Engineer: The target is a DUF3310 domain-containing protein from Sporolactobacillus shoreae, and the site is mostly helical, with a short loop. The binder is an antibody Fv, numbered sequentially along each chain.

Target: MKTDISAPSYYTSGSIETWDFIIDKHLDFLEGNIVKYVVRWKEKNGVEDLKKARVYLDKLIKEAEKVGDGS

Starting binder: VH: EVQLVESGGNLVQPGGSLRLSCEVSGFDITDYAMSWVRQAPGQGLEWLSIILDEDDMLYAESVKDRFTISRPDSKNTLYLQMNSLRAEDTGTYFCARNSLRRLSEMKVWGQGTTVTVSS VL: DIQMTQSPSSLSASVGDRVTITCQASQDISDYLNWYQQKPGKAPKLLIYGASSLHTGVSSKFSGSGSGTHFTLTISSLQPEDIATYYCQQGLSILSSFGGGTKVEIK

Predicted structure:
């Protein structure tokens, strides 16, 4: 089973996967996770997904401020 | 220090199964995308699978439906479950940590574990 | 499907030589091109990302250039520790293909 108690029908056909959108727009891992958690929070983990999005946004800001890419 | 150590490579018959492990240290595995890459003897590199999070895993067509990537959070370990193995699956298997930026950038690699599929 | 063609497949050069390896993409990949070094019996190591950016801790003897479909990796002065196979990798798509590799040896 994928993400819930049962496999809802939208997981099996016809939906645009969020990662397909992220890849199509050439978003990187940090940018993509921000989008992913914002897109799904109402239907998945609620506020915890918003908190995760905030963590990724903070990481992206840090990288943009020239913290370095060695990590 | 950041380290990735693969294990579980072995000799196995065609049609068999094998589970590879990649133990990580120095970082939380759930903070990064993680990948498996293989190299057949004397050949180039093939990017087999990437786990982006526990719900989003991608596979190369060559291994789709036979291999499963996973990373249970409590173990800080990446796995590759390999089923229905074929002779062409023979090679060295590397785990890699993907960049926080462009996903193709594999910045940290393990030393690999060798899988041999022969009758 | 984006095909990556490396050339040459192998080369021999003298210590101190400037070495250039090329990689060609079947379609425009902008600057989504990475270079890896793999020494015999070892894992690959990222050298260059984004066509020209040097990964942390990598010697400045390595440099990358190009955009679109044609890319080069240059080793400014070949030394014995540079004996390796070099791979390009397009980074535009996930589960992207690597080039076939260029084996560099010292004659």
């Amino acid at each position: 089973m994928k993400t819930d108690i049962s496999a809802p029908s939208y997981y099996t056909s016809g939906s645009i996967e969020t990662w397909d959108f992220i890849i199509d727009k050439h978003l990187d891992f940090l940018e993509g996770n921000i989008v992913k958690y914002v897109v799904r929070w109402k239907e998945k983990n609620g506020v915890e997904d918003l908190k995760k999005a905030r963590v990724y946004l903070d990481k992206l800001i840090k990288e943009a401020e020239k913290v370095g890419d060695g990590s | 220090e950041v380290q990735l150590v693969e294990s579980g490579g072995n000799l196995v018959q065609p049609g068999g199964s094998l589970r590879l492990s990649c133990e990580v240290s120095g970082f939380d595995i759930t903070d990064y995308a993680m990948s498996w890459v293989r190299q057949a003897p004397g050949q180039g590199l093939e990017w087999l699978s990437i786990i982006l999070d526990e719900d989003d895993m991608l596979y190369a067509e060559s291994v789709k439906d036979r291999f499963t990537i996973s990373r249970p959070d409590s173990k800080n370990t990446l796995y590759l479950q390999m089923n229905s193995l074929r002779a062409e699956d023979t090679g060295t298997y590397f785990c890699a940590r993907n960049s926080l930026r462009r996903l193709s950038e594999m910045k940290v690699w393990g030393q690999g574990t060798t899988v041999t599929v022969s009758s | 499907d984006i095909q990556m063609t490396q050339s040459p497949s192998s080369l021999s050069a003298s210590v101190g030589d400037r070495v250039t390896i090329t990689c060609q993409a079947s379609q425009d990949i902008s600057d989504y091109l990475n270079w890896y070094q793999q020494k015999p019996g070892k894992a690959p190591k990222l050298l260059i990302y984004g066509a020209s950016s040097l990964h942390t801790g990598v010697s400045s003897k390595f440099s990358g250039s190009g955009s679109g479909t044609h890319f080069t990796l240059t080793i400014s002065s070949l030394q014995p520790e540079d004996i390796a196979t070099y791979y390009c990798q397009q980074g535009l798509s996930i589960l992207s293909s690597f080039g076939g590799g260029t084996k560099v040896e010292i004659k």

Analyst: There are no binding measurements; all structures and effects here come from prediction. At the start, heavy CDR-H3 covers the target's Asp28, Phe29 and Leu30, while CDR-H2 meets its Trp19, Lys36, Arg40 and Lys44. The light chain touches target Ile23 and His26.

Engineer: Is heavy Tyr32Asp/Asp55Glu/Leu100Ile expected to keep, gain or lose binding?

Analyst: It is likely to lose a great deal. In the parent, the best design so far, heavy Tyr32 grazes target Phe29, Asp55 pairs with target Arg40 and Lys44, and Leu100 lies against target Phe29 and Leu30. The mutant has no reliable placement, so its contacts are unknown.

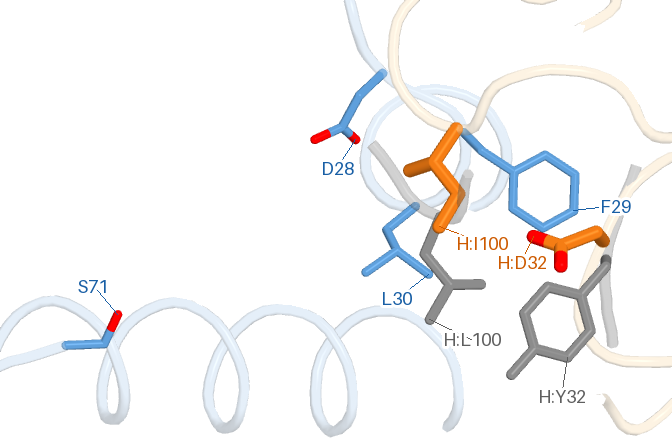
Heavy Leu100Ile and Tyr32Asp near target Asp28, Phe29 and Leu30, with old side chains gray, new ones orange and target residues blue. In every panel, a dashed line is a polar contact in that particular model; only those that persist from model to model count as bonds in the text.

Engineer: Does heavy Ser99Tyr/Arg101Tyr with light Tyr49Gly reduce affinity?

Analyst: Yes, sharply, in the prediction, and no clear pose emerges. Tyrosine cannot keep heavy Arg101's salt bridge to target Asp28, which may matter. Heavy Ser99 only brushes the target, and light Tyr49, in the framework, has no steady contact.

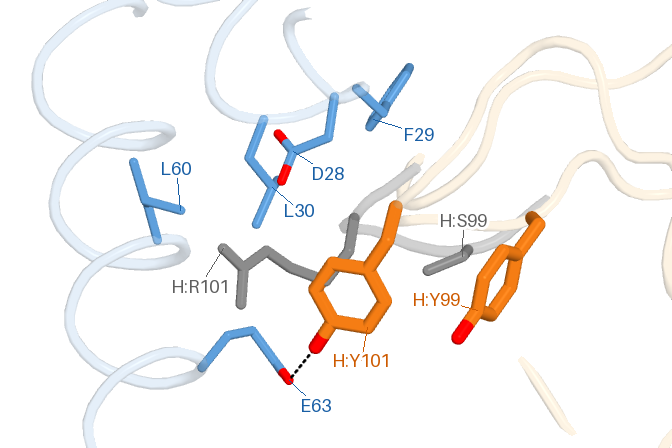
Heavy Arg101Tyr and Ser99Tyr beside target Asp28, Phe29 and Leu30.

Engineer: Is the binder worse after heavy Leu52Ile/Leu100Arg?

Analyst: Yes, it is predicted to bind worse. Heavy Ile52 still meets target Trp19, and Arg100 keeps contact with target Phe29 and Leu30 while adding a salt bridge to Glu63. But the pose shifts: heavy Asp55 trades target Lys44 for Lys52 and nears the like-charged Asp49. The parent stays.

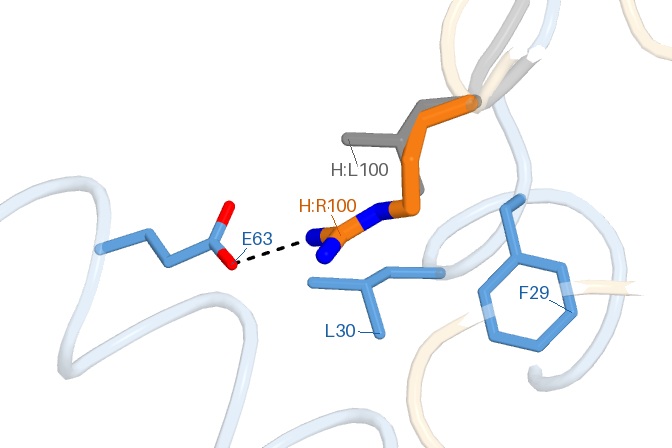
Heavy Leu100Arg with target Phe29, Leu30 and Glu63, the old binder overlaid on the new pose.

Engineer: Does heavy Asp31Glu/Asp53Thr with light Tyr32Glu favour binding?

Analyst: The model strongly disfavours it and leaves the docking uncertain. Heavy Asp53 gives up the charge that pairs with target Lys36, and light Tyr32 the ring that rests on target His26. Either could contribute; heavy Asp31 is only at the interface's edge.

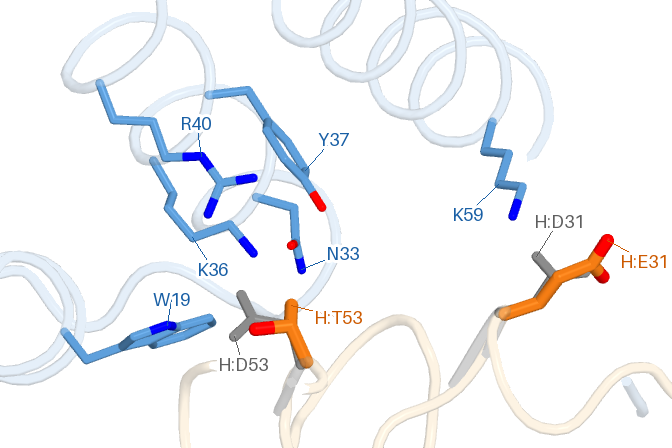
Heavy Asp53Thr and Asp31Glu, overlaid on the earlier pose, near target Lys36, Arg40 and Lys59.

Engineer: Following heavy Asp31Ala with light Tyr32Lys/Ile94Leu, how does the binder compare?

Analyst: Its predicted binding is far worse, with no dependable pose. Light Ile94, in CDR-L3, sits against target Ile23, and leucine's different branching might fit poorly there. The other changes could equally be responsible.

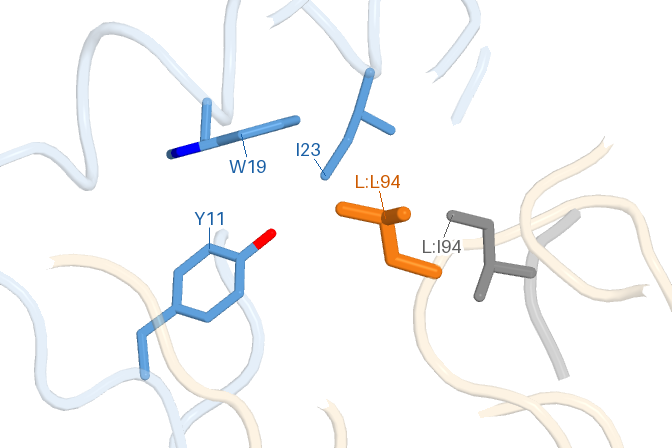
Light Ile94Leu near target Tyr11, Trp19 and Ile23.

Engineer: How would heavy Tyr32His/Leu52Ile change the interaction?

Analyst: It is expected to weaken it greatly, leaving the placement unresolved. Heavy Leu52 contacts target Trp19, and isoleucine, branching closer to the backbone, may suit that spot less well. The change at heavy Tyr32 prevents a firm attribution.

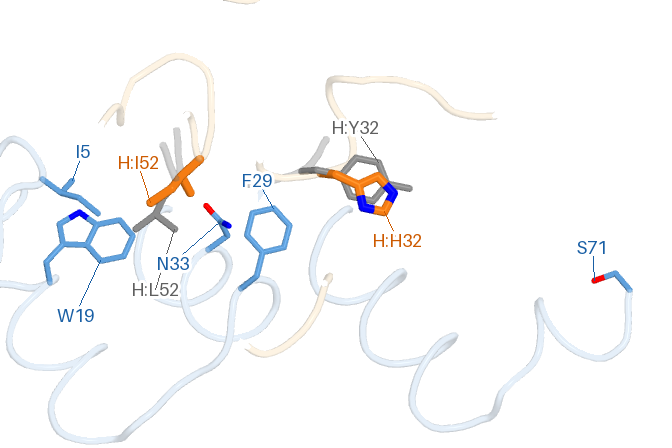
Heavy Leu52Ile and Tyr32His near target Trp19, Phe29 and Asn33.

Engineer: Should heavy Asp53Gly/Arg97Thr keep its binding?

Analyst: It is likely to lose much of it, and no convincing complex appears. Glycine removes the salt bridge to target Lys36 and may loosen CDR-H2. Heavy Arg97 has no regular target contact, though it could support CDR-H3.

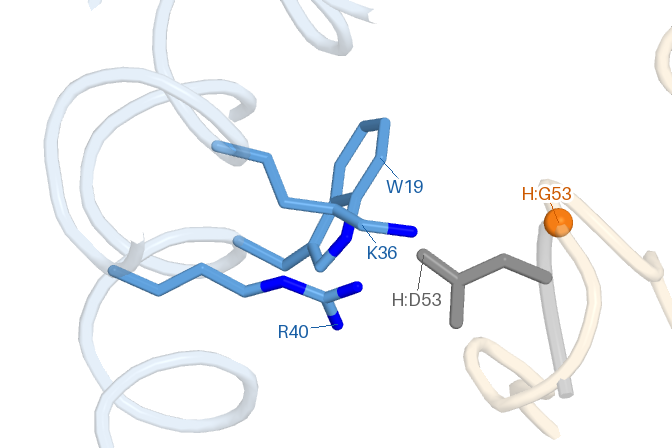
Heavy Asp53Gly near target Trp19, Lys36 and Arg40.

Engineer: Does heavy Asp53Gly/Asp56Glu/Arg97Tyr lower affinity?

Analyst: Yes, predicted affinity falls steeply, again without a settled pose. Besides removing heavy Asp53's charge, it lengthens heavy Asp56, which hydrogen-bonds to target Trp19. Keeping a charge need not preserve a bond's geometry.

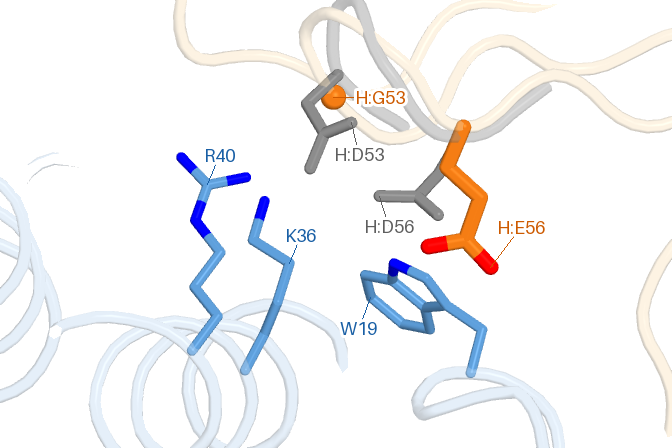
Heavy Asp56Glu and Asp53Gly, overlaid on the earlier pose, near target Trp19, Lys36 and Arg40.

Engineer: Is heavy Asp31Tyr/Ser99Arg with light Tyr49Gly a worse binder than the parent?

Analyst: Yes, far worse as modelled, with its position undetermined. Heavy Asp31 and Ser99 merely skim target Phe29, and light Tyr49 has no lasting contact, so the contacts don't explain the loss.

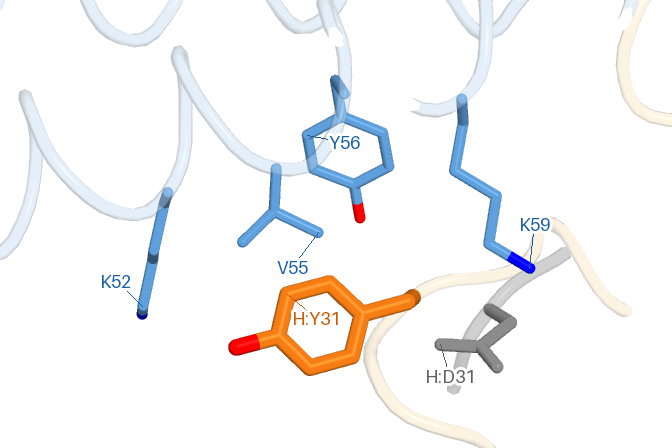
Heavy Asp31Tyr near target Lys52, Val55, Tyr56 and Lys59.

Engineer: Comment on whether heavy Asp31Phe/Arg101Tyr with light Leu92Asp favours binding.

Analyst: It strongly disfavours predicted binding, and the docking is unreliable. The salt bridge to target Asp28 is again impossible, and a charge replaces light Leu92 against target His26. Both are plausible costs.

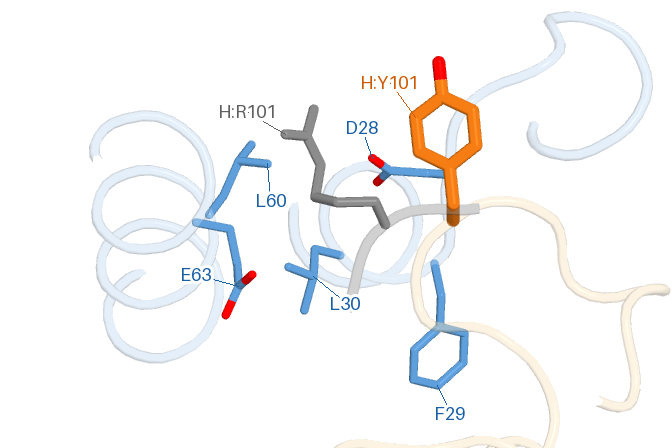
Heavy Arg101Tyr beside target Asp28, Phe29 and Leu30.

Engineer: How does heavy Tyr32Lys with light Thr56Asn compare?

Analyst: It is computed to bind much worse, with no trustworthy pose. Light Thr56, in CDR-L2, has no steady contact, and heavy Tyr32 hardly reaches target Phe29. Its ring may instead help shape CDR-H1.

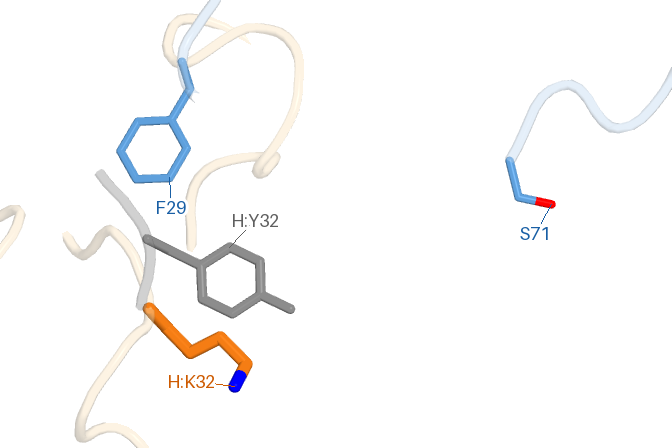
Heavy Tyr32Lys near target Phe29 and Ser71.

Engineer: What would heavy Leu100Arg with light Ser53Asn/Leu92Tyr do to the interaction?

Analyst: It is predicted to strengthen it, so this becomes the parent. Heavy Arg100 lies along target Phe29 and Leu30, moves its backbone hydrogen bond from Leu30 to Phe29, and pairs with Glu63. Arginine offers both a hydrocarbon stem and a charged tip. Light Tyr92 contacts target Lys2 instead of His26, while light Asn53 makes no steady contact.

The pose shifts, bringing heavy Asp53 to target Tyr37 and Tyr56 and parting heavy Asp55 from target Lys44. Since Leu100Arg also appears in a weaker mutant, keeping heavy Leu52 or adding the light changes presumably makes the difference.

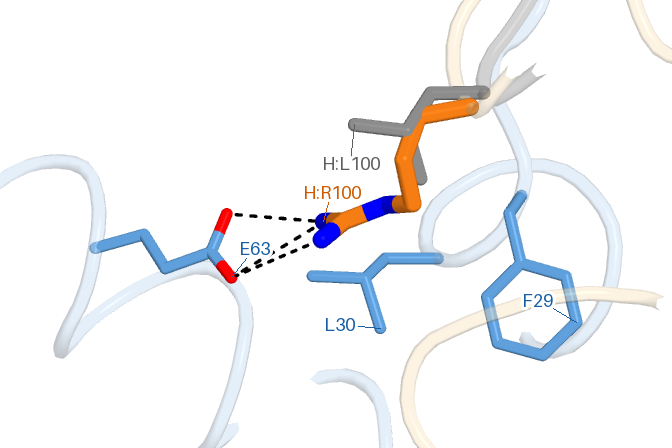
Heavy Leu100Arg with target Phe29, Leu30 and Glu63, the old binder overlaid on the new pose.

Engineer: Is heavy Tyr32Gln/Leu52Ile/Asp56Phe expected to gain or lose binding?

Analyst: It is likely to lose heavily, with no credible placement. Heavy Asp56 now hydrogen-bonds to target Ser15 and Trp19 and pairs with Lys36; phenylalanine's side chain can do none of that. Heavy Tyr32 and Leu52 are also replaced again, so the blame may be shared.

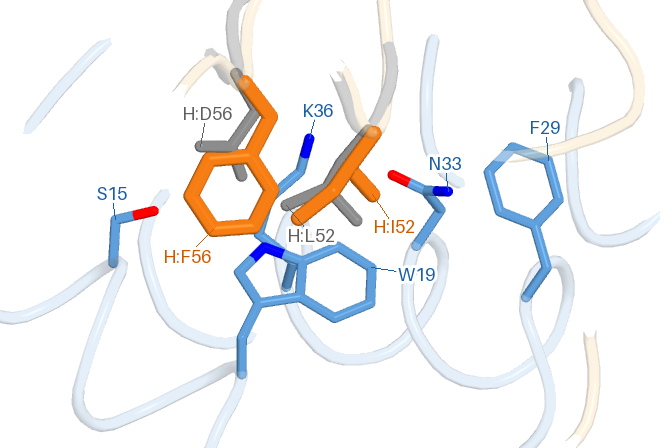
Heavy Asp56Phe and Leu52Ile, overlaid on the earlier pose, near target Ser15, Trp19 and Lys36.

Engineer: Does heavy Ser104Thr with light Ser93Arg reduce affinity?

Analyst: No, it raises predicted affinity, and both changes carry forward. Light Ser93 hydrogen-bonds to target Asp20, whereas arginine lies against that residue, bringing a complementary charge. Heavy Thr104 gains a faint contact with target Ile23. Either may help.

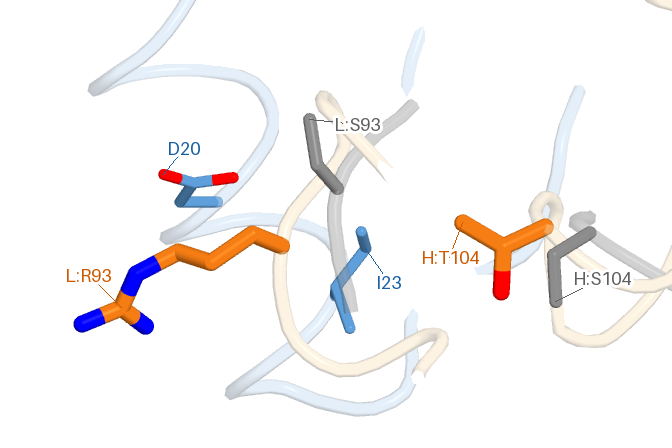
Light Ser93Arg and heavy Ser104Thr with target Asp20 and Ile23.

Engineer: Is the binder worse after heavy Leu103Ile with light Tyr32Lys/Ser96Thr?

Analyst: No, it is modelled to bind better, and all three are kept. Heavy Ile103 retains target Trp19 and Phe29 and adds Ile23, perhaps filling that hydrophobic patch more fully. Light Lys32 stays against target Ile23 but loses tyrosine's hydrogen bonds to that residue's backbone and to His26. Light Thr96 has no steady contact, and heavy Asp53 switches its salt bridge from target Lys36 to Lys52. Light Tyr32Lys also features in an earlier losing mutant, so context appears to matter.

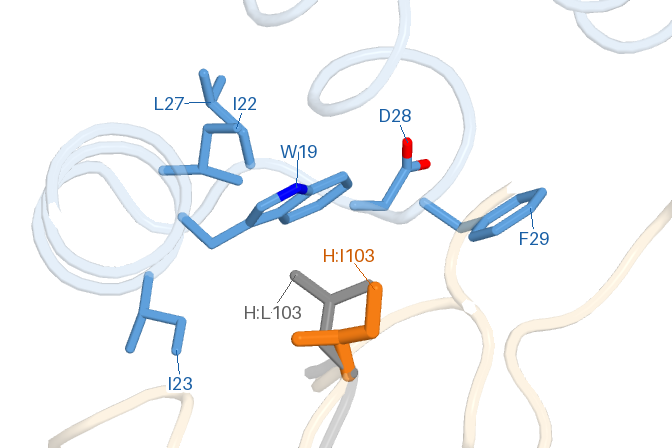
Heavy Leu103Ile among target Trp19, Ile23 and Phe29.

Engineer: Which design is best overall?

Analyst: That last mutant, predicted to bind far better than the start, with a confidently modelled interface. It carries heavy Leu100Arg/Leu103Ile/Ser104Thr and light Tyr32Lys/Ser53Asn/Leu92Tyr/Ser93Arg/Ser96Thr.

Final binder: VH: EVQLVESGGNLVQPGGSLRLSCEVSGFDITDYAMSWVRQAPGQGLEWLSIILDEDDMLYAESVKDRFTISRPDSKNTLYLQMNSLRAEDTGTYFCARNSRRRITEMKVWGQGTTVTVSS VL: DIQMTQSPSSLSASVGDRVTITCQASQDISDKLNWYQQKPGKAPKLLIYGASNLHTGVSSKFSGSGSGTHFTLTISSLQPEDIATYYCQQGYRILTSFGGGTKVEIK

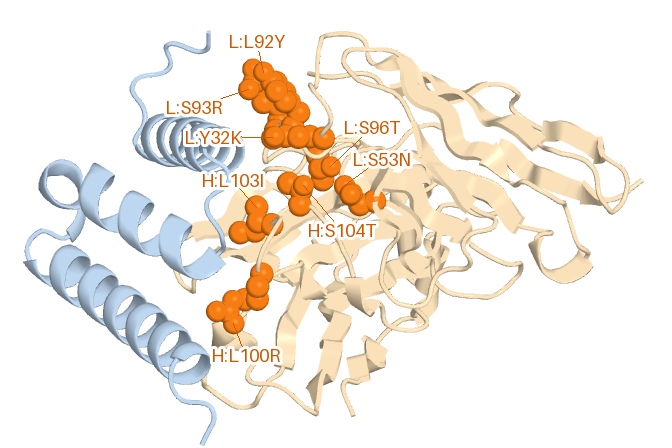
The final complex, target pale blue and binder pale orange, with side chains that differ from the start as orange spheres.

Engineer: What does this target want from a binder?

Analyst: The predictions favour aliphatic side chains over the target's Ile16, Trp19, Ile23 and Phe29, supplied by heavy Ala33, Leu52, Leu58 and Ile103 and light Ile94 and Leu95. Around them, they favour matched charges. Heavy Arg100 pairs with target Glu63, and light Arg93 with target Asp20. Heavy Asp31 meets target Lys59, and the acidic run from heavy Asp53 to Asp56 meets target Lys36, Arg40 and Lys52.

They argue against stripping those acids, replacing heavy Tyr32, or making heavy Leu52Ile or Arg101Tyr. Every change comes in company, though, so these cautions rest on combinations rather than single residues.